The target is a peptidase A2 domain-containing protein from Rubrivirga marina, possibly a single domain of it: MPLAGCEVPVSGEPSRIEAPADSSGIAFSLEGPGGAAIVVPVSINGGPERPFVLDTGATLTCLDAAVADSLDLPSRPGVRGTGAGIGGVGSVGIVQADSFRVGDVTAYDLTICTLDLSAIEGVGLEADGLVGLNFLTSFRVGLDFETQTLTLAP

The starting design is a 65-residue minibinder: MRLDLTFQPYRPPDGSSRSEIITVRPGDNLYDVLLEAARRARNDDDEVVVEVPASLSLRIVIRVR

In silico complex, binder last:
């Protein structure tokens, strides 16, 4: 199942990355149809871990709109994006997370696209968002499918 | 199977390059892209280049370990 993406005129890179020199990696699970969704736990603004799908097809990291509303994330004024994916093309919200943590790696001031991800639940995949390129491009990314471990090395 | 991904700015093809190239489209599933890259890598440490024609204009270099 293809996943939604979001495109905007800004890079959306974090202001800062915090990672230990000796990261032990982050467990991932394979979920959804055919076990083809690579899911990692993500904490936003120090909150509880939420399931996110790794998606190198997403320019920006995305968060389900209802979840973003529940977290009261501040909007970025004057910036609008267009999302393409499940349910078609439409306008999307652009918000900012103070912190976006995957395992022991934290990105600060990360731009996040908000989309309606409810169609993902219809295929049995529970995910609150997508980890996109604006987060991933800061790292050398390792995926070990025998141990199901993600490594993020600056 | 272990895959290492690095991200590079897009470069036009160099006529001397022997890299395998996969072009990612909107909605392509990452797992399927990684499986295709693993299948195209004939030897350990072979590189498969995935081009992302999104606004970031990136190359994803995948190494199978």

The site combines a strand (target R140 to D144), a helix (L133, L136, T137), and a largely nonpolar patch around A36, I38, T56 and F145. The binder's first strand pairs with the target strand, its F7 rests against the target helix, and its own helix covers the patch with L30, Y31 and L34. All structures and binding outcomes here are computed predictions, and none has been measured. Each step mutates the template, meaning the best design so far, and is compared with it.

Step 1 makes T6S+Q8R in the binder's first strand. The predicted outcome is a large loss of binding. T6 lies against target R140, while Q8 has no lasting contact, and the variant cannot be placed reliably. Serine lacks a methyl group and favors strands less, and the new arginine might repel R140, but neither mutation is tested alone.

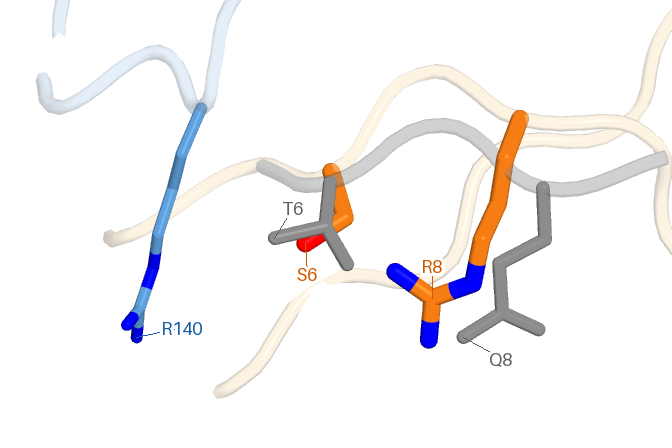
T6S+Q8R beside target R140, with old side chains in gray, new ones in orange and target residues in blue. In every panel, a dashed line is a polar contact in that particular model; the text follows the consensus of the predictions, so the two can differ.

Step 2 compares F7Y with the template, and its predicted binding is far worse. Binder F7 nestles among target L133, L136, T137 and V141, whereas the tyrosine variant finds no dependable position. The only addition is a hydroxyl, which probably fits poorly in this largely nonpolar pocket.

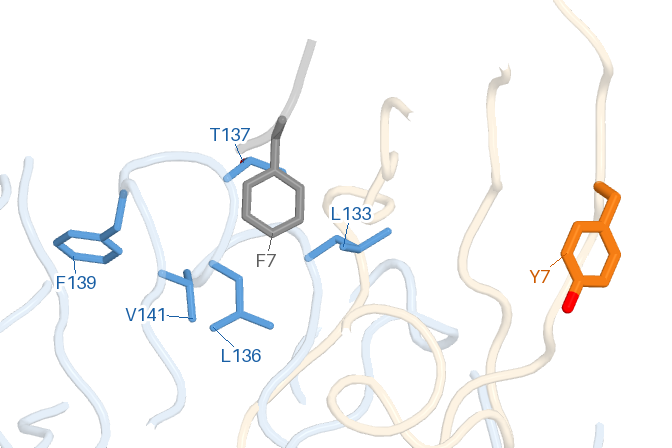
F7Y laid onto the template's pose, with target L133, L136, T137, F139 and V141.

In step 3, L5R proves strongly unfavorable for modelled binding. Binder L5 shares a backbone hydrogen bond with target V141, and with arginine the docking becomes uncertain. Arginine could make the same bond, so the likely problem is a charged side chain beside a hydrophobic strand face.

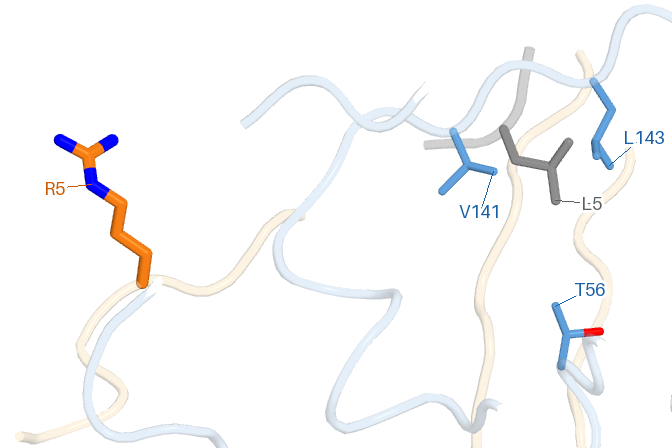
L5R laid onto the template's pose, with target T56, V141 and L143.

Introduced into a binder loop in step 4, V24Q improves the predicted affinity. Valine makes no consistent contact, while the longer glutamine hydrogen-bonds to target T56. Its amide plausibly supplies a partner for a polar group that valine cannot satisfy. V24Q joins the template.

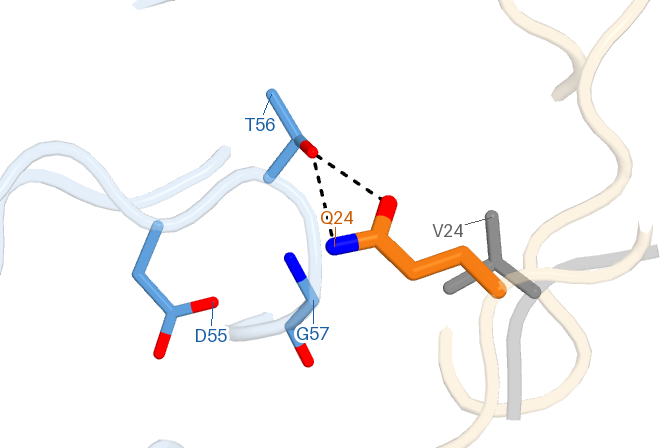
V24Q beside target D55, T56 and G57.

Step 5 makes F7Q+L58A, and the effect on computed binding is strongly negative. Both original residues touch target L133 and T137, binder L58 doing so from the fourth strand. No reliable complex emerges. Removing two large hydrophobic groups probably leaves the target helix poorly covered, although their shares cannot be separated.

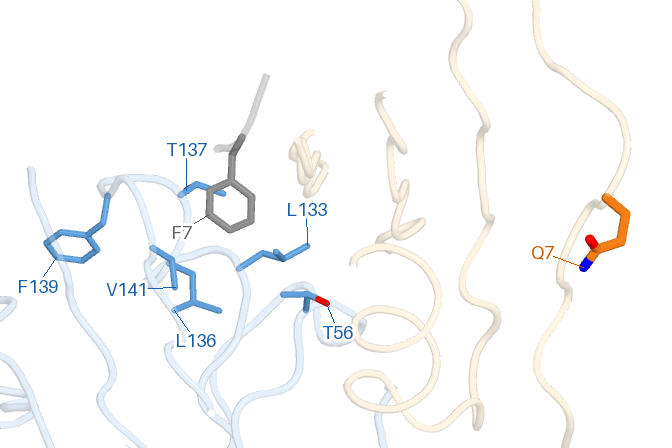
F7Q laid onto the template's pose, with target residues including L133, L136, T137 and V141.

For L5F+N29R in step 6, the predicted outcome is a loss. Binder F5 keeps the backbone bond to target V141 and adds packing against V141 and L143. In the loop before the binder helix, R29 still touches target A36, but its hydrogen bond moves from the A36 backbone to that of P33. These contacts do not reveal which mutation is costly.

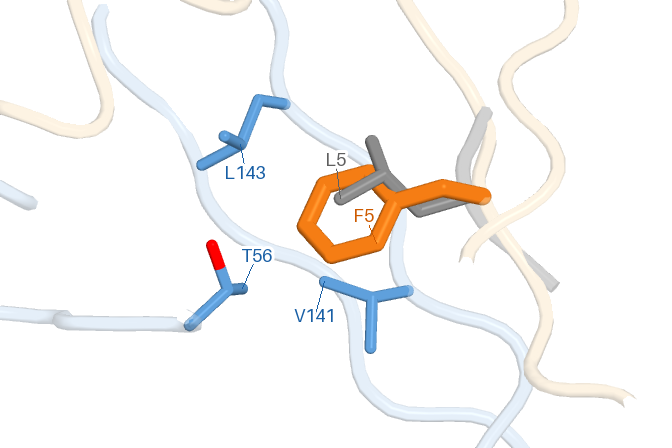
L5F beside target T56, V141 and L143.

Step 7 tests L30E+Y31L in the binder helix, and the model judges its binding worse. Binder L30 sits against target I38, L54 and T56. Glutamate hydrogen-bonds to T56 but leaves the two hydrophobic residues and approaches the like-charged D55, probably a poor exchange. Binder L31 retains the tyrosine's contacts with target A36 and F145. Elsewhere in the binder, N29 loses target A36, L34 loses F145, and V52 gains L133.

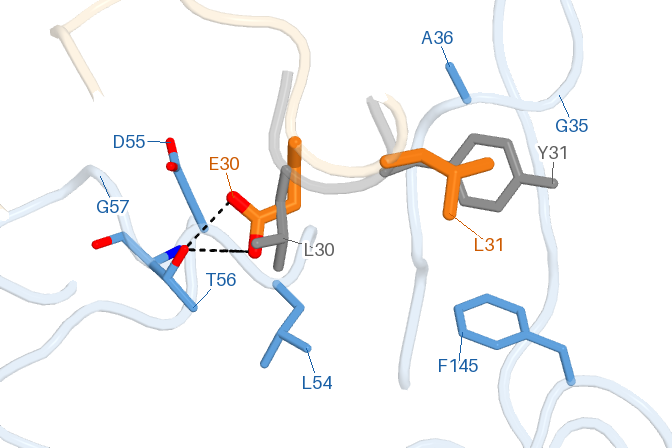
L30E+Y31L with target residues including A36, L54, D55, T56 and F145.

In step 8, Y31R is predicted to be unfavorable for binding. Arginine preserves the contacts with target A36 and F145, adds target L30 and I38, and hydrogen-bonds to the G34 and G35 backbone. Binder M1 also gains a backbone bond to target E146. The extra contacts do not explain the decline; a flexible, charged chain may simply suit this nonpolar patch less than a ring does.

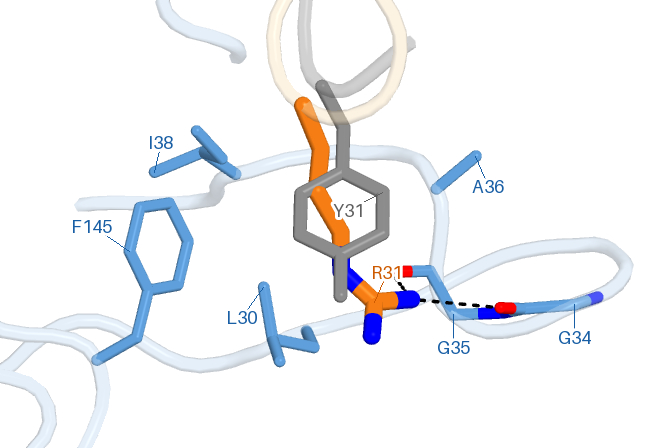
Y31R with target L30, G34, G35, A36, I38 and F145.

Step 9 introduces F7Y into the template that now carries Q24, and predicted affinity is severely compromised. The packing of binder F7 against the target helix again gives way to an uncertain placement. The bond from Q24 evidently cannot compensate for the hydroxyl.

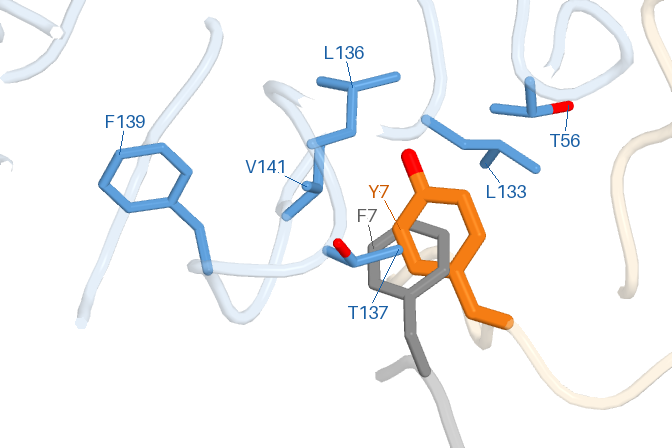
F7Y with target T56, L133, L136, T137, F139 and V141.

The effect of Q24L on modelled binding, in step 10, is negative. Leucine only grazes target T56 and G57, and the glutamine's hydrogen bond disappears, although binder M1 gains its bond to target E146. Since valine and leucine both trail glutamine, polar bonding seems to be what this position rewards.

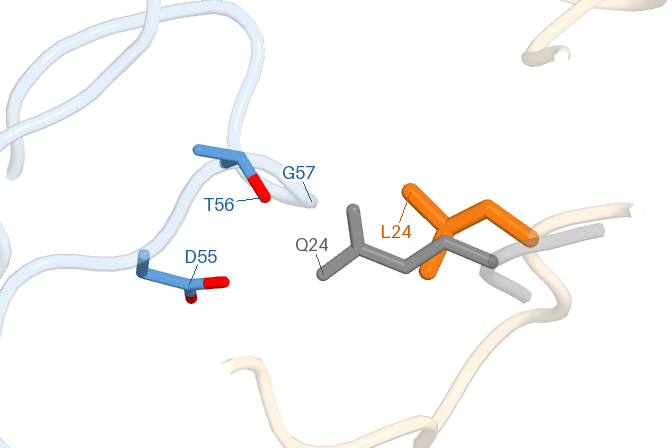
Q24L beside target D55, T56 and G57.

Step 11 makes L30V in the binder, and the predicted outcome is a loss. Valine touches target D55 in place of I38, L54 and T56, while binder N29 and L34 lose their packing against target A36 and F145. Valine is shorter and less suited to helices, so hydrophobicity alone appears insufficient here.

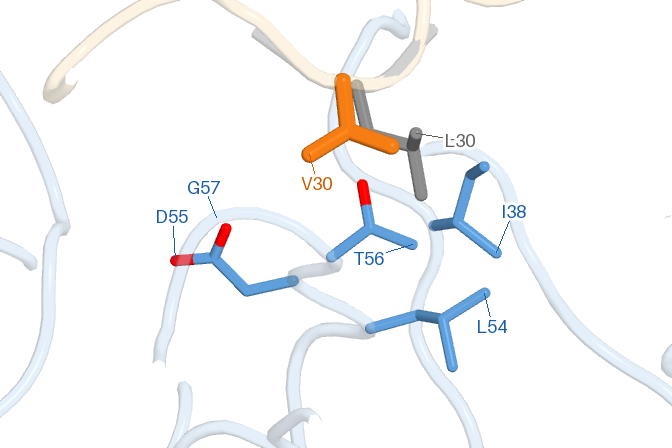
L30V with target I38, L54, D55, T56 and G57.

In step 12, N29P+V52L is computed to bind better than the template. Binder P29 gives up the hydrogen bond to target A36 but still rests against it. In another loop, V52 merely brushes target T56 and G57, whereas L52 packs against L133. Binder F7 also gains contact with T56. Proline may stiffen the entry to the helix, and leucine may extend the hydrophobic cover, but the credit cannot be divided. Both are carried forward.

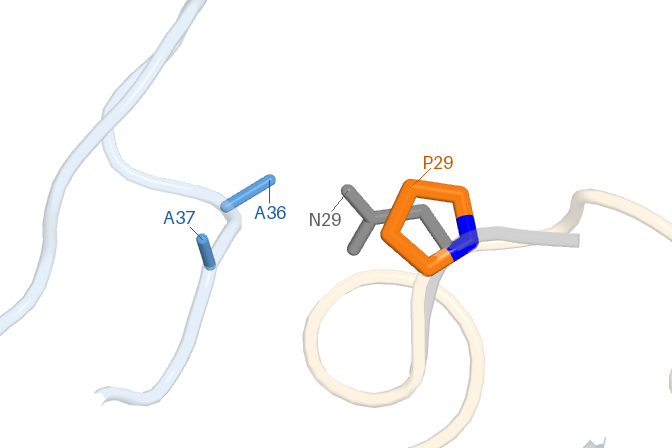
N29P beside target A36 and A37.

Step 13 makes Y31L+L34H, which the model rates strongly unfavorable for binding. Binder Y31 contacts target L30, A36, I38 and F145, but leucine reaches only A37. Binder position 34 trades packing on F145 for a hydrogen bond to T56. The binder shifts, and its Q24, P29 and L30 lose target T56, A36 and I38 respectively, although M1 gains E146. Together, the mutations appear to dislodge the helix from its patch.

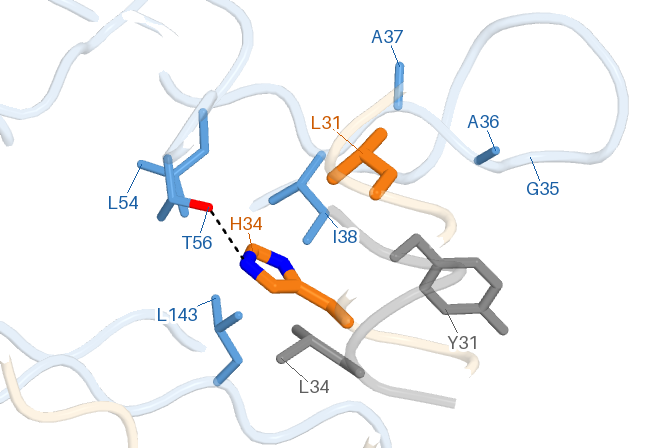
Y31L+L34H with target residues including A36, A37, I38 and T56.

Introduced in step 14, F7Y+L30Y sharply lowers the predicted affinity. Binder F7 covers the target helix and T56, and binder L30 covers I38 and T56, but the double tyrosine variant has no trustworthy placement. F7Y is already very damaging alone, so little can be concluded about L30Y.

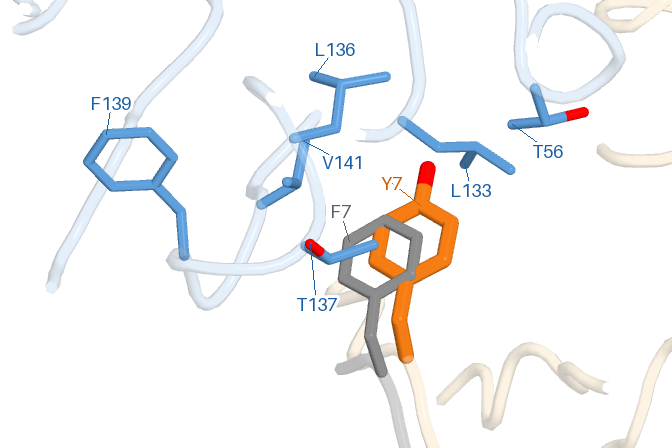
F7Y with target T56, L133, L136, T137, F139 and V141.

In step 15, the effect of E20S+A41L on predicted binding is positive. Neither position, in the binder's second strand and helix respectively, holds a contact with the target before or after. Binder M1 gains the backbone bond to target E146, but that also occurs in poorer variants, and binder L3 loses F145. An indirect effect through the binder's fold is possible. Both mutations enter the template.

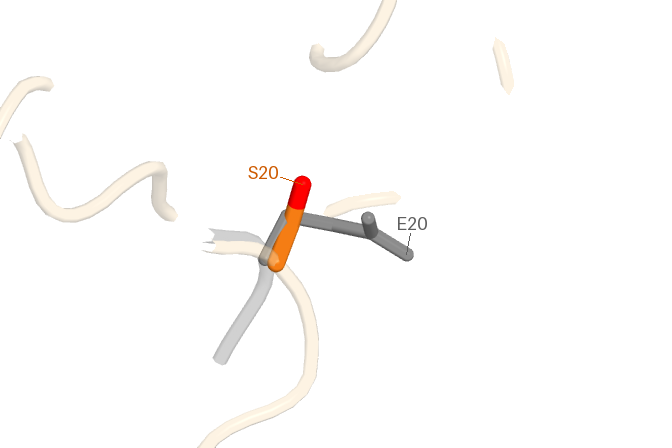
E20S, with no target residue near enough to be drawn.

Step 16 makes L56A in a binder loop, and the predicted outcome is an improvement. L56 touches target T59 and L133 in the starting design, but has no persistent contact in the present template, and neither does alanine. The contacts leave the gain unexplained, though a smaller side chain might let the loop settle. L56A is kept.

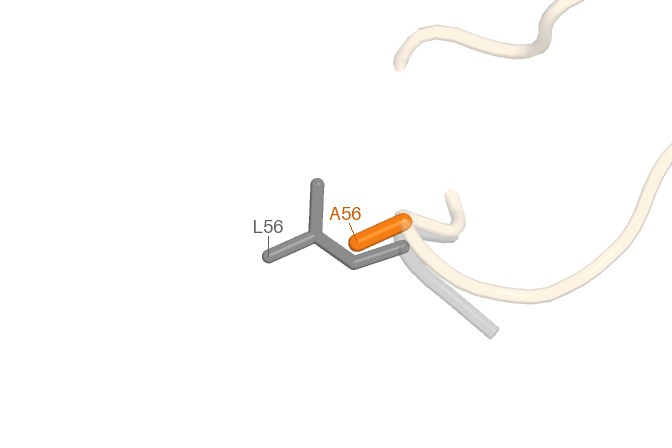
L56A, with no target residue near enough to be drawn.

The best design carries E20S+V24Q+N29P+A41L+V52L+L56A and is predicted to bind far better than the start, with a confidently modelled interface: MRLDLTFQPYRPPDGSSRSSIITQRPGDPLYDVLLEAARRLRNDDDEVVVELPASASLRIVIRVR

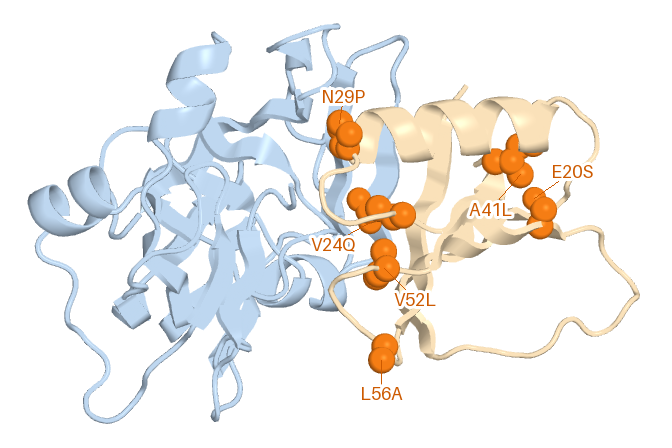
The final complex, with the target in pale blue, the binder in pale orange and the changed side chains as orange spheres.

The predictions favor a binder that pairs its backbone, through L3 and L5, with target L143 and V141. In the final model, binder D4 also forms a salt bridge with target R140, and binder A54 lies against target G57 to T59. The target helix calls for phenylalanine at binder position 7, with L52 packing alongside. The patch around target A36, I38 and F145 is best served by binder L30, Y31 and L34, with P29 accepted beside them, while target T56 favors a hydrogen-bonding glutamine at binder position 24.

The predictions argue against tyrosine at binder position 7, arginine at 5 or 31, valine at 30, and valine or leucine at 24. Glutamate at 30, tried only alongside another mutation, also looks unsuitable near target D55. Added hydrogen bonds are not enough in themselves, since the variants that gain them by replacing the binder helix's large contact residues are all predicted to bind worse.